# Mutating a minibinder against an Aphanomyces Myb-like protein

The binder covers a mostly helical surface of a Myb-like domain-containing protein from Aphanomyces. The site joins an early helical stretch of the target to a helix and loop near the C-terminus, and mixes nonpolar side chains with charged ones. All structures and binding effects here are predicted by computation; none has been measured in a laboratory.

Target: MTTPLTRRNFTDEEDLLLLRQVSADMPFLARRGFVMDKWAQTAQALAGCEEFGRPDFDAKKANNRFNALIEAHRKSNQESSRASGISEEVTEKVMLLNCCRPLTMPRK

Starting design, an 86-residue minibinder: SEEDEELYEQFIQKVYYKIWRTLRLSKREAKNIKRQLRKSKAFKKIFKKFKKSGKYLGDLKFDIRLDGNIAYVKVDGDELELDLNQ

Predicted structure:
Amino acid sequence: MTTPLTRRNFTDEEDLLLLRQVSADMPFLARRGFVMDKWAQTAQALAGCEEFGRPDFDAKKANNRFNALIEAHRKSNQESSRASGISEEVTEKVMLLNCCRPLTMPRK
Amino acid sequence: SEEDEELYEQFIQKVYYKIWRTLRLSKREAKNIKRQLRKSKAFKKIFKKFKKSGKYLGDLKFDIRLDGNIAYVKVDGDELELDLNQ
């Protein structure tokens, strides 16, 4: 065995697992003061998931990756709108991202 | 209000995703169901009840069954009927 198996990039499968967990927990909708507690719960569920394979996953990493996925989704939607008439692909990832758009954050 | 409209849109998307995944809807069926949810007075009543309850959107309980072309969808016990072929 000659290759270290250190992975830093998220795979599509890992992203899908993350989005499924986020869609179930919806940590961005938690009451003020409890949002990071909910992100920690989401991260704990993923860290315990063998298929996810990141036992040190935490609230900050989960939130950061989710925000990156949301931003990429917003940019993709913006590009599709400019192209006029191009159908967006209907996939589980797109459906989950539509479900999880935190356009209005909980306040106070 | 804008906050209510955004919450309603999130509510629609969550229920729609749950139906789509549970029933493995085709593209045509998915479009029909989303259109029906947006027009449904029964669905709007379910949302208003959810909003008044103050429940966390992540805690919604779903019971979805199909009988022929009719999906019977319960959201926290409140039921609506949706036609896959409409």

The starting design has no reliably modelled position on the target. Each design is made from, and compared with, the best so far, called the working design. Mutations are always in the binder.

## Tyr17 to Arg and Trp20 to Glu

Mutating Tyr17 to Arg and Trp20 to Glu, in the first helix, is expected to reduce affinity. Charges replace aromatic rings, but with placement uncertain before and after, no contact explains the result.

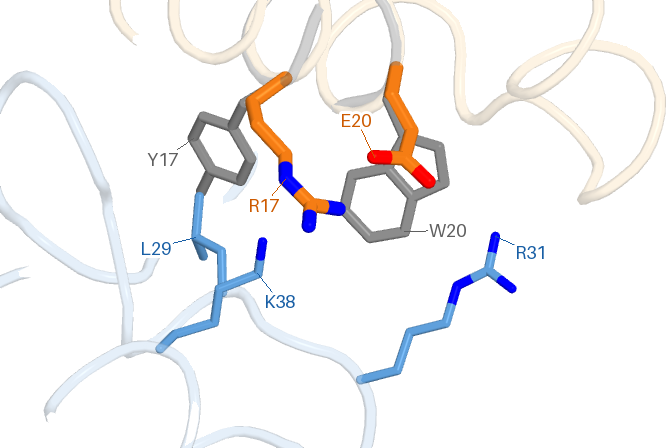
Tyr17 to Arg and Trp20 to Glu near target Leu29, Arg31 and Lys38, with the old binder laid onto the new pose (old side chains gray, new ones orange, target residues blue). The close-ups each come from a single predicted structure, whose polar contacts are dashed; a bond that most other predictions lack is treated as absent in the text.

## Leu57 to Phe

Lower affinity is expected from Leu57 to Phe. This loop residue stays hydrophobic and grows, but neither version docks reliably enough to suggest a cause. The starting design stays.

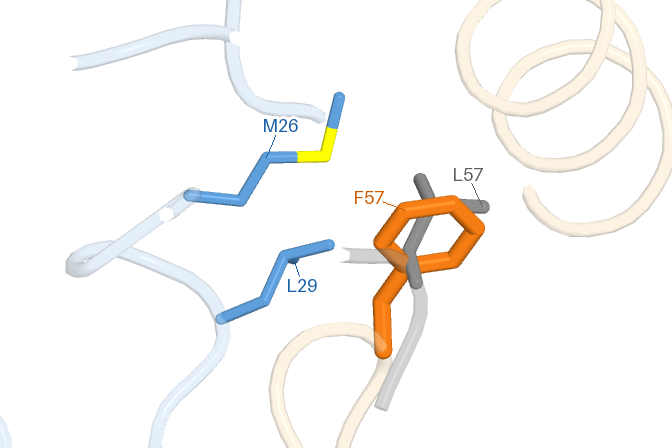
Leu57 to Phe beside target Met26 and Leu29.

## Glu3 to Tyr

Glu3 to Tyr, at the start of the first helix, is expected to enhance affinity. The binder now settles into a defined position, with the ring against target Leu103, Met105 and Arg107. Tyrosine probably suits this largely nonpolar stretch better than a carboxylate does. This becomes the working design.

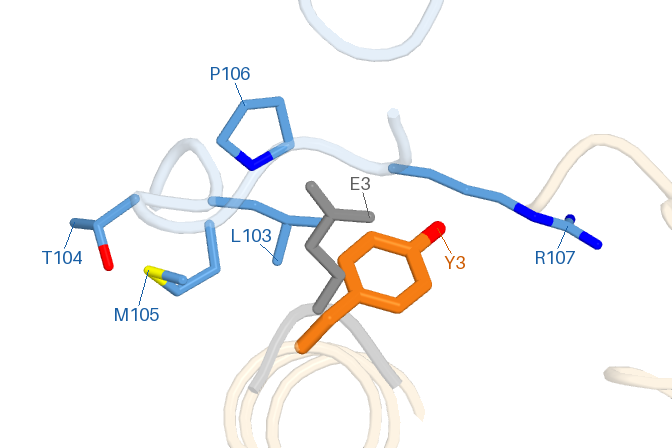
Glu3 to Tyr beside target Leu103, Met105 and Arg107.

## Tyr17 to Phe

Tyr17 to Phe is expected to reduce affinity sharply. The tyrosine hydrogen-bonds to target Glu92 and rests on target Met95 and Leu96. Phenylalanine lacks only the hydroxyl, yet the binding arrangement becomes uncertain, suggesting that this hydrogen bond helps position the helix.

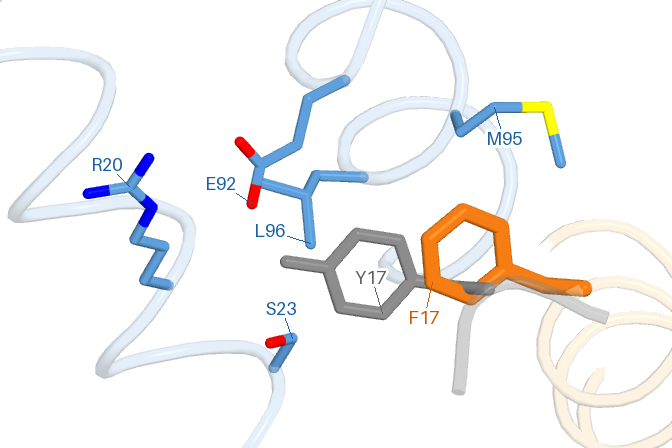
Tyr17 to Phe near target Glu92, Met95 and Leu96.

## Lys14 to Ser and Tyr17 to Leu

A large loss of affinity is expected from Lys14 to Ser with Tyr17 to Leu. Lys14, also in the first helix, hydrogen-bonds to the backbone of target Ser23 and lies against target Met26. Serine is probably too short for that, and leucine cannot bond to target Glu92. No dependable placement remains, and either mutation could be responsible.

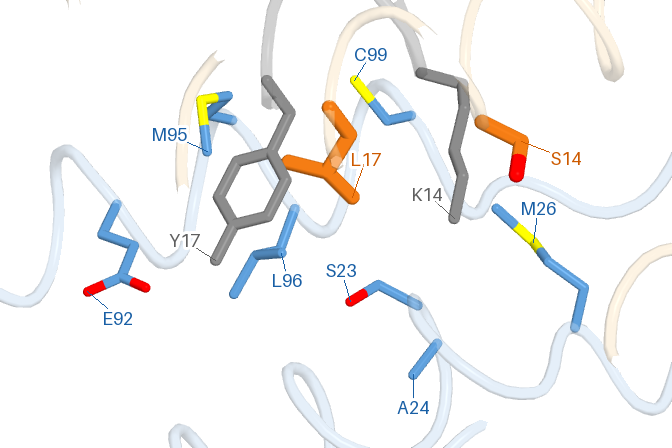
Lys14 to Ser and Tyr17 to Leu near target Ser23, Met26 and Glu92.

## Gln13 to Tyr

Gln13 to Tyr is expected to reduce affinity. The ring keeps the glutamine's contacts with target Asn98 and Cys99 and adds target Met95. However, binder Glu6 loses its backbone hydrogen bond and packing with target Met105, and binder Gln10 leaves target Leu103. The extra bulk may shift the first helix.

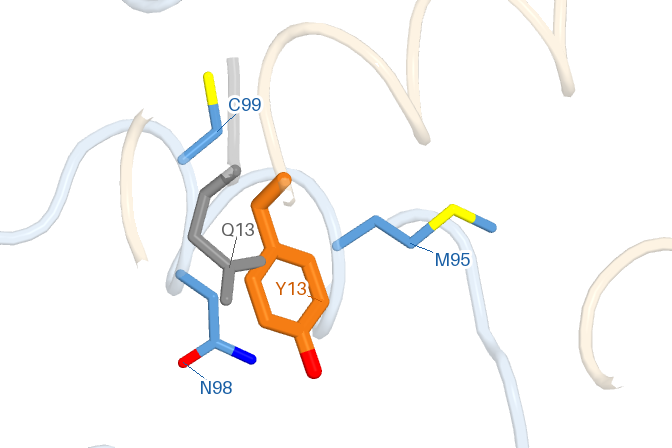
Gln13 to Tyr beside target Met95, Asn98 and Cys99.

## Trp20 to Lys

With Trp20 to Lys, affinity is expected to fall steeply. The indole lies across target Glu92 and Met95. Lysine could in principle pair with the glutamate, but the binder no longer docks convincingly, so broad packing seems to matter more here than opposite charge.

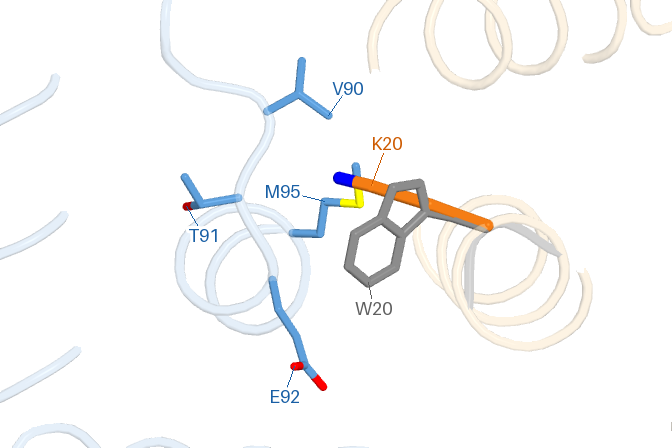
Trp20 to Lys near target Glu92 and Met95, with the variant laid onto the earlier design's pose.

## Lys14 to Gly

Lys14 to Gly is expected to reduce affinity greatly. Without a side chain, nothing here can reach target Ser23 or Met26, and the binder's position becomes uncertain. This points to Lys14 mattering in its own right, although glycine may also destabilize the helix.

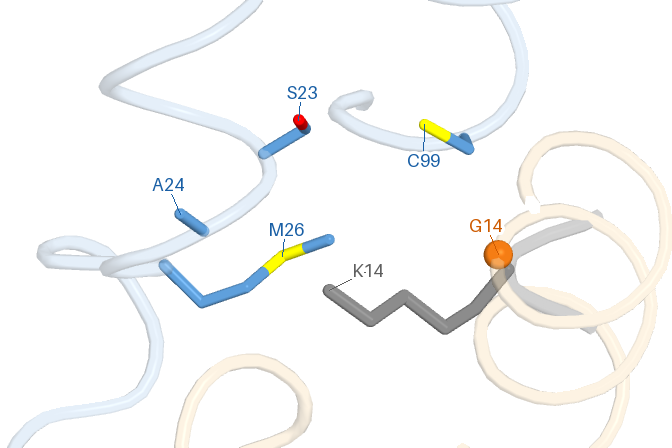
Lys14 to Gly near target Ser23 and Met26.

## Lys27 to Phe

Reduced affinity is expected for Lys27 to Phe, in the second helix. The lysine touches target Val90, which might seem to invite a hydrophobic replacement, yet the mutant has no reliable placement. The contacts do not show why.

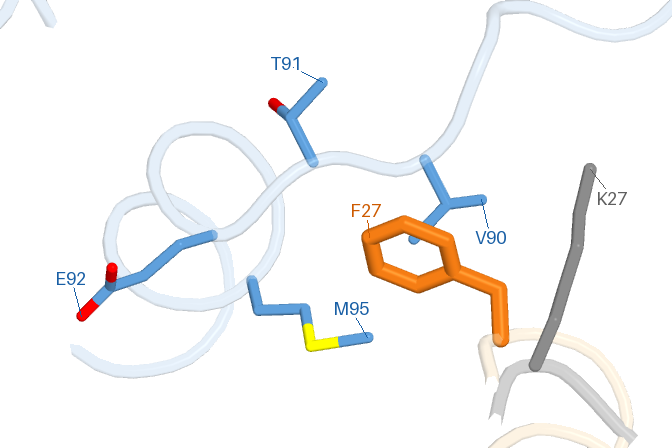
Lys27 to Phe near target Val90 and Glu92.

## Trp20 to Ile and Lys31 to Leu

Together, Trp20 to Ile and Lys31 to Leu are expected to reduce affinity severely. Lys31, in the second helix, only grazes target Ser87 and Val90, whereas Trp20 covers target Glu92 and Met95. The docking again becomes uncertain. Losing the indole is the likelier cause, though the mutations are not separated.

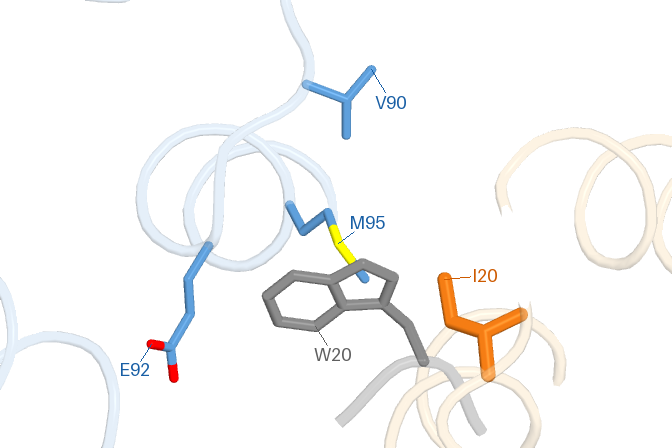
Trp20 to Ile near target Val90, Glu92 and Met95.

## Tyr56 to Asn

The loop mutation Tyr56 to Asn is expected to enhance affinity. The tyrosine hydrogen-bonds to the backbone of target Asp25 and Met26 and touches target Met26, Leu29 and Lys38; asparagine keeps only Leu29. Elsewhere, binder Leu7 gains target Leu103 while binder Lys27 leaves target Val90. The smaller residue may let the binder seat better, but the contacts alone do not explain the gain. Asn56 joins Tyr3 in the working design.

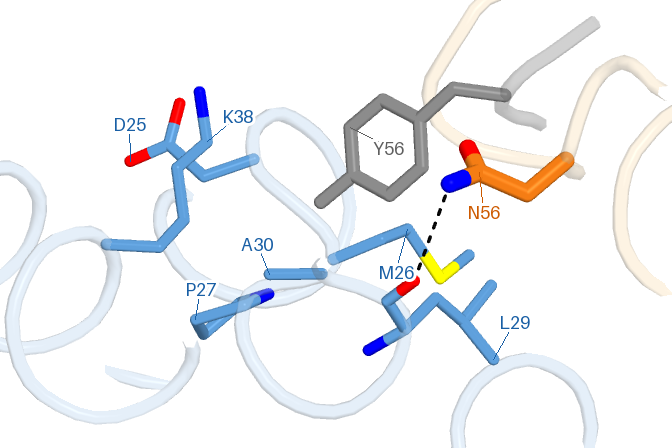
Tyr56 to Asn near target Asp25, Met26, Leu29 and Lys38.

## Tyr3 to Met

Tyr3 to Met is expected to reduce affinity. The ring lies along target Leu103, Met105, Pro106 and Arg107, whereas methionine finds no lasting contact. Binder Glu2 and Glu6 also lose contacts along this stretch. Hydrophobicity alone appears insufficient, and a flat, rigid ring may be what fits.

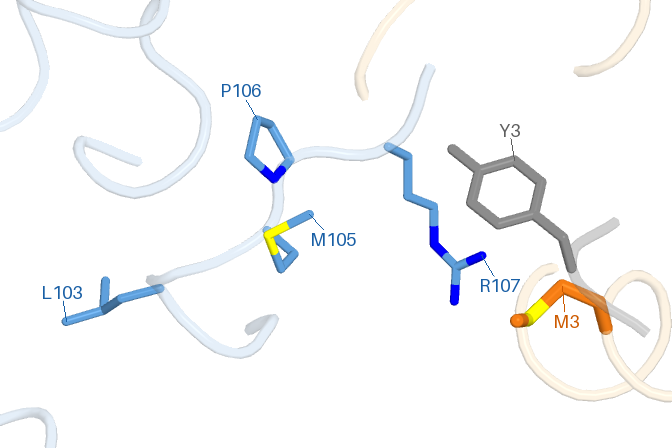
Tyr3 to Met beside target Leu103, Met105, Pro106 and Arg107.

## Glu6 to Leu

Affinity is expected to drop with Glu6 to Leu. The glutamate, in the first helix, hydrogen-bonds to target Thr104 and to the backbone of target Thr104 and Met105. Leucine cannot do this and merely brushes target Leu103. Binder Glu2 and Tyr3 lose target Met105 and Arg107 respectively, suggesting that Glu6 holds the target's tail in place.

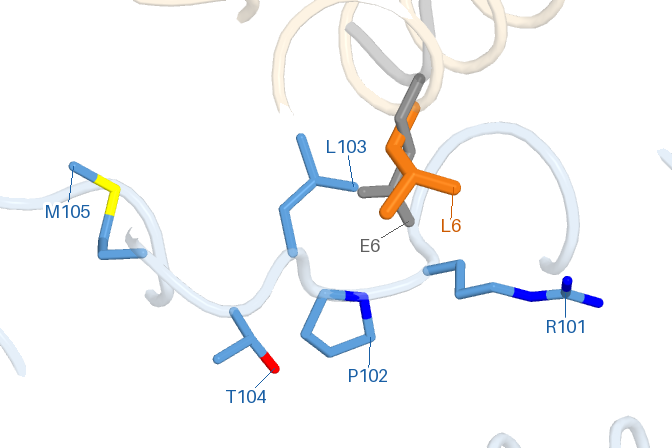
Glu6 to Leu near target Leu103, Thr104 and Met105.

## Glu6 to Phe and Leu7 to Arg

Combining Glu6 to Phe with Leu7 to Arg is expected to reduce affinity. Phenylalanine meets target Pro102 and Leu103 but gives up the glutamate's hydrogen bonds. Arginine loses the leucine's contact with target Leu103, and binder Gln10 also leaves that residue. Either mutation could contribute.

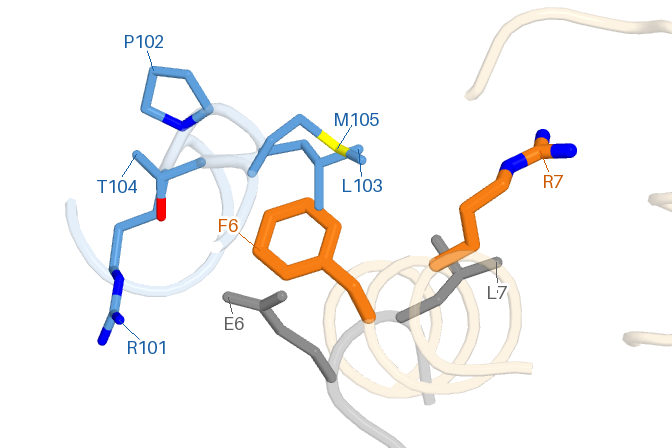
Glu6 to Phe and Leu7 to Arg near target Pro102, Leu103 and Thr104.

## Gln10 to Met and Tyr16 to His

Enhanced affinity is expected from Gln10 to Met with Tyr16 to His, both in the first helix. Gln10 hydrogen-bonds to the backbone of target Cys99 and Arg101 and touches target Cys99 and Leu103. Methionine instead nestles among target Phe28, Leu29, Arg101 and Leu103, while histidine keeps the tyrosine's contact with target Met95. Binder Lys27 regains target Val90, and binder Glu2 and Glu6 release target Met105.

Filling a mostly hydrophobic patch is a plausible reason for the gain, but neither mutation is tested alone. Both enter the working design.

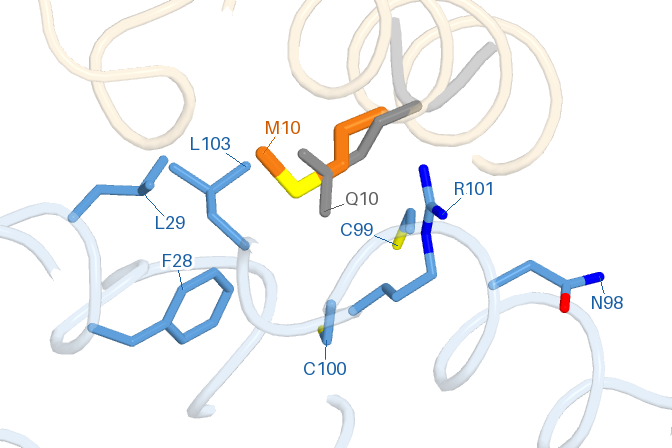
Gln10 to Met among target Phe28, Leu29, Arg101 and Leu103.

## Gly58 to Pro

Gly58 to Pro is expected to enhance affinity. Glycine only skims target Ala24 and Met26, while proline sits against target Asp25 and Met26. Its ring adds surface and may stiffen the binder's loop, apparently outweighing the loss of binder Glu6's packing on target Thr104. Pro58 is carried forward.

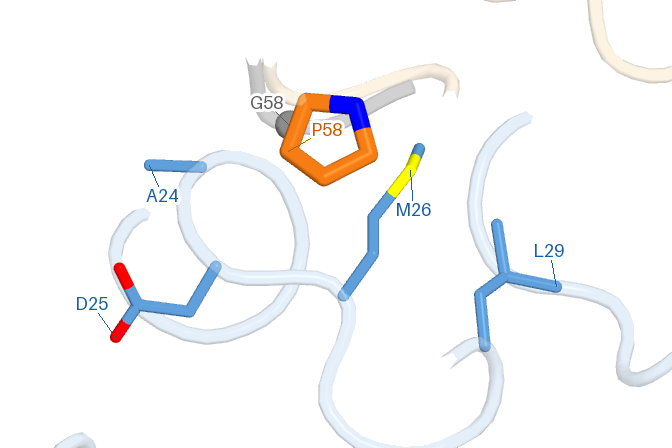
Gly58 to Pro beside target Asp25 and Met26.

## Ala30 to Leu

For Ala30 to Leu, in the second helix, the expectation is reduced affinity. Alanine just reaches target Val90, and leucine adds only a glancing contact with target Met95. The bulk brings no firm packing, and the contacts leave the loss unexplained.

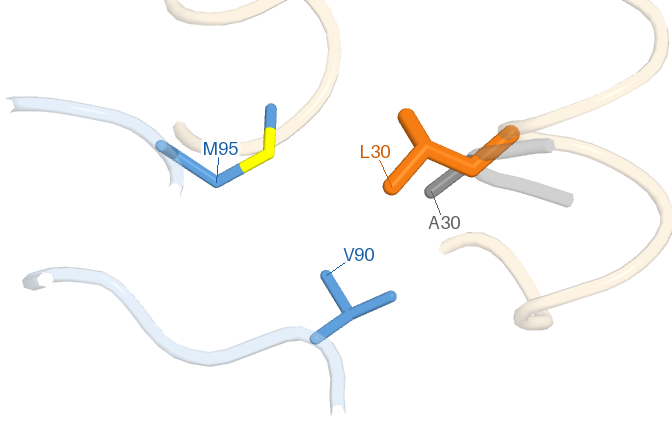
Ala30 to Leu near target Val90 and Met95.

## Thr22 to Ala

Thr22 to Ala is expected to leave affinity essentially unchanged. Neither side chain at this first-helix position makes lasting contact with the target. Binder Glu6 regains its packing on target Thr104 without evident benefit, and the working design keeps Thr22.

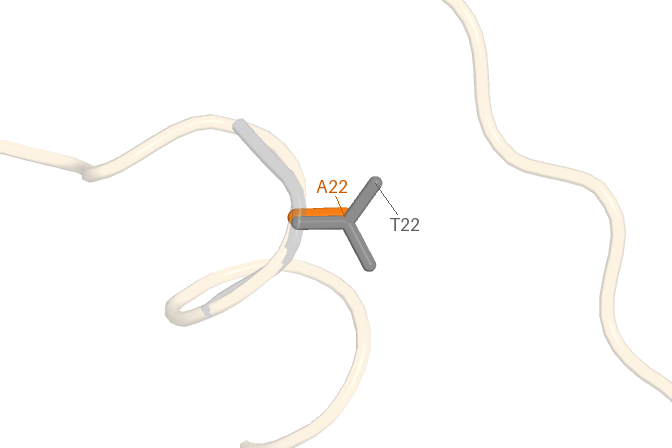
Thr22 to Ala, with no target residue close enough to be drawn.

## Tyr3 to Glu

Returning Tyr3 to Glu is expected to reduce affinity. The tyrosine now touches only target Leu103, but glutamate holds no persistent contact at all. The ring thus still seems useful after the other mutations, and it stays.

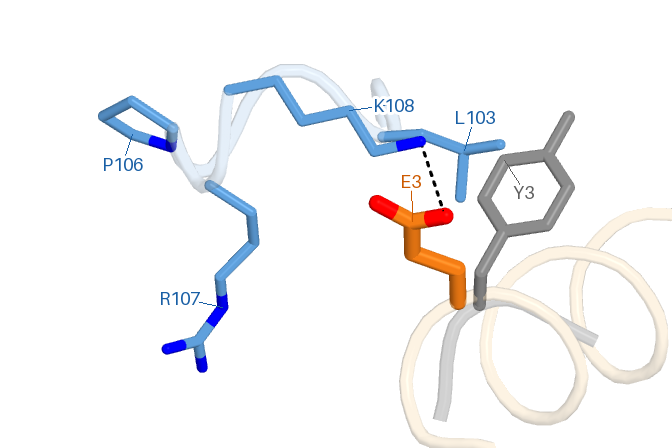
Tyr3 to Glu near target Leu103, Pro106 and Arg107.

## The final design

The best design carries Tyr3, Met10, His16, Asn56 and Pro58. Its interface is modelled with confidence, and it is expected to bind far more strongly than the starting design.

Final sequence: SEYDEELYEMFIQKVHYKIWRTLRLSKREAKNIKRQLRKSKAFKKIFKKFKKSGKNLPDLKFDIRLDGNIAYVKVDGDELELDLNQ

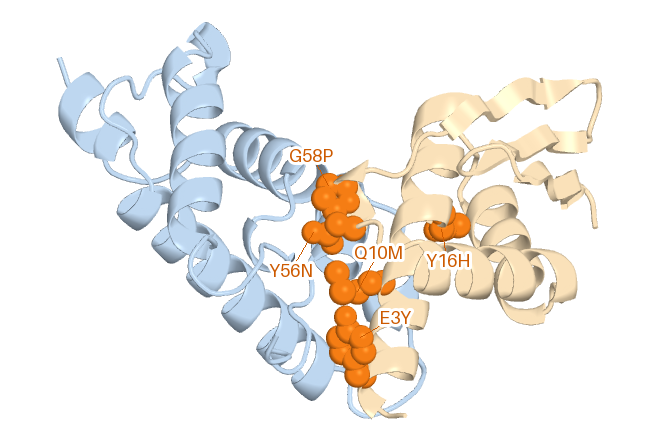
The whole final complex, with the target pale blue, the binder pale orange and side chains that differ from the start as orange spheres.

## What this target wants from a binder

The predictions favor a first helix built around binder Lys14, Tyr17 and Trp20. Position 14 appears to need a long hydrogen-bond donor that reaches the backbone of target Ser23. Position 17 favors a ring with a hydroxyl, bonding to target Glu92 while covering target Met95, Leu96 and Cys99. Position 20 favors a broad aromatic face over target Glu92 and Met95. Binder Arg21 also forms a salt bridge with target Glu92, although it lies near the like-charged target Arg20 and is untested.

Earlier in that helix, the models favor Tyr3 against target Leu103 and Glu6 as an acceptor for the backbone of target Thr104. Binder Met10 covers target Phe28, Leu29 and Leu103, though it is supported only together with His16. In the binder's loop, compact residues are favored around Leu57, which touches target Met26 and Leu29. Asn56 ends up hydrogen-bonded to the backbone of target Leu29, and Pro58 rests on target Asp25 and Met26.

The predictions argue against replacing binder Lys14, Tyr17 or Trp20, making position 6 hydrophobic, or adding bulk at positions 13, 27 and 30. Extra contacts at one position are a poor guide unless the rest of the interface holds.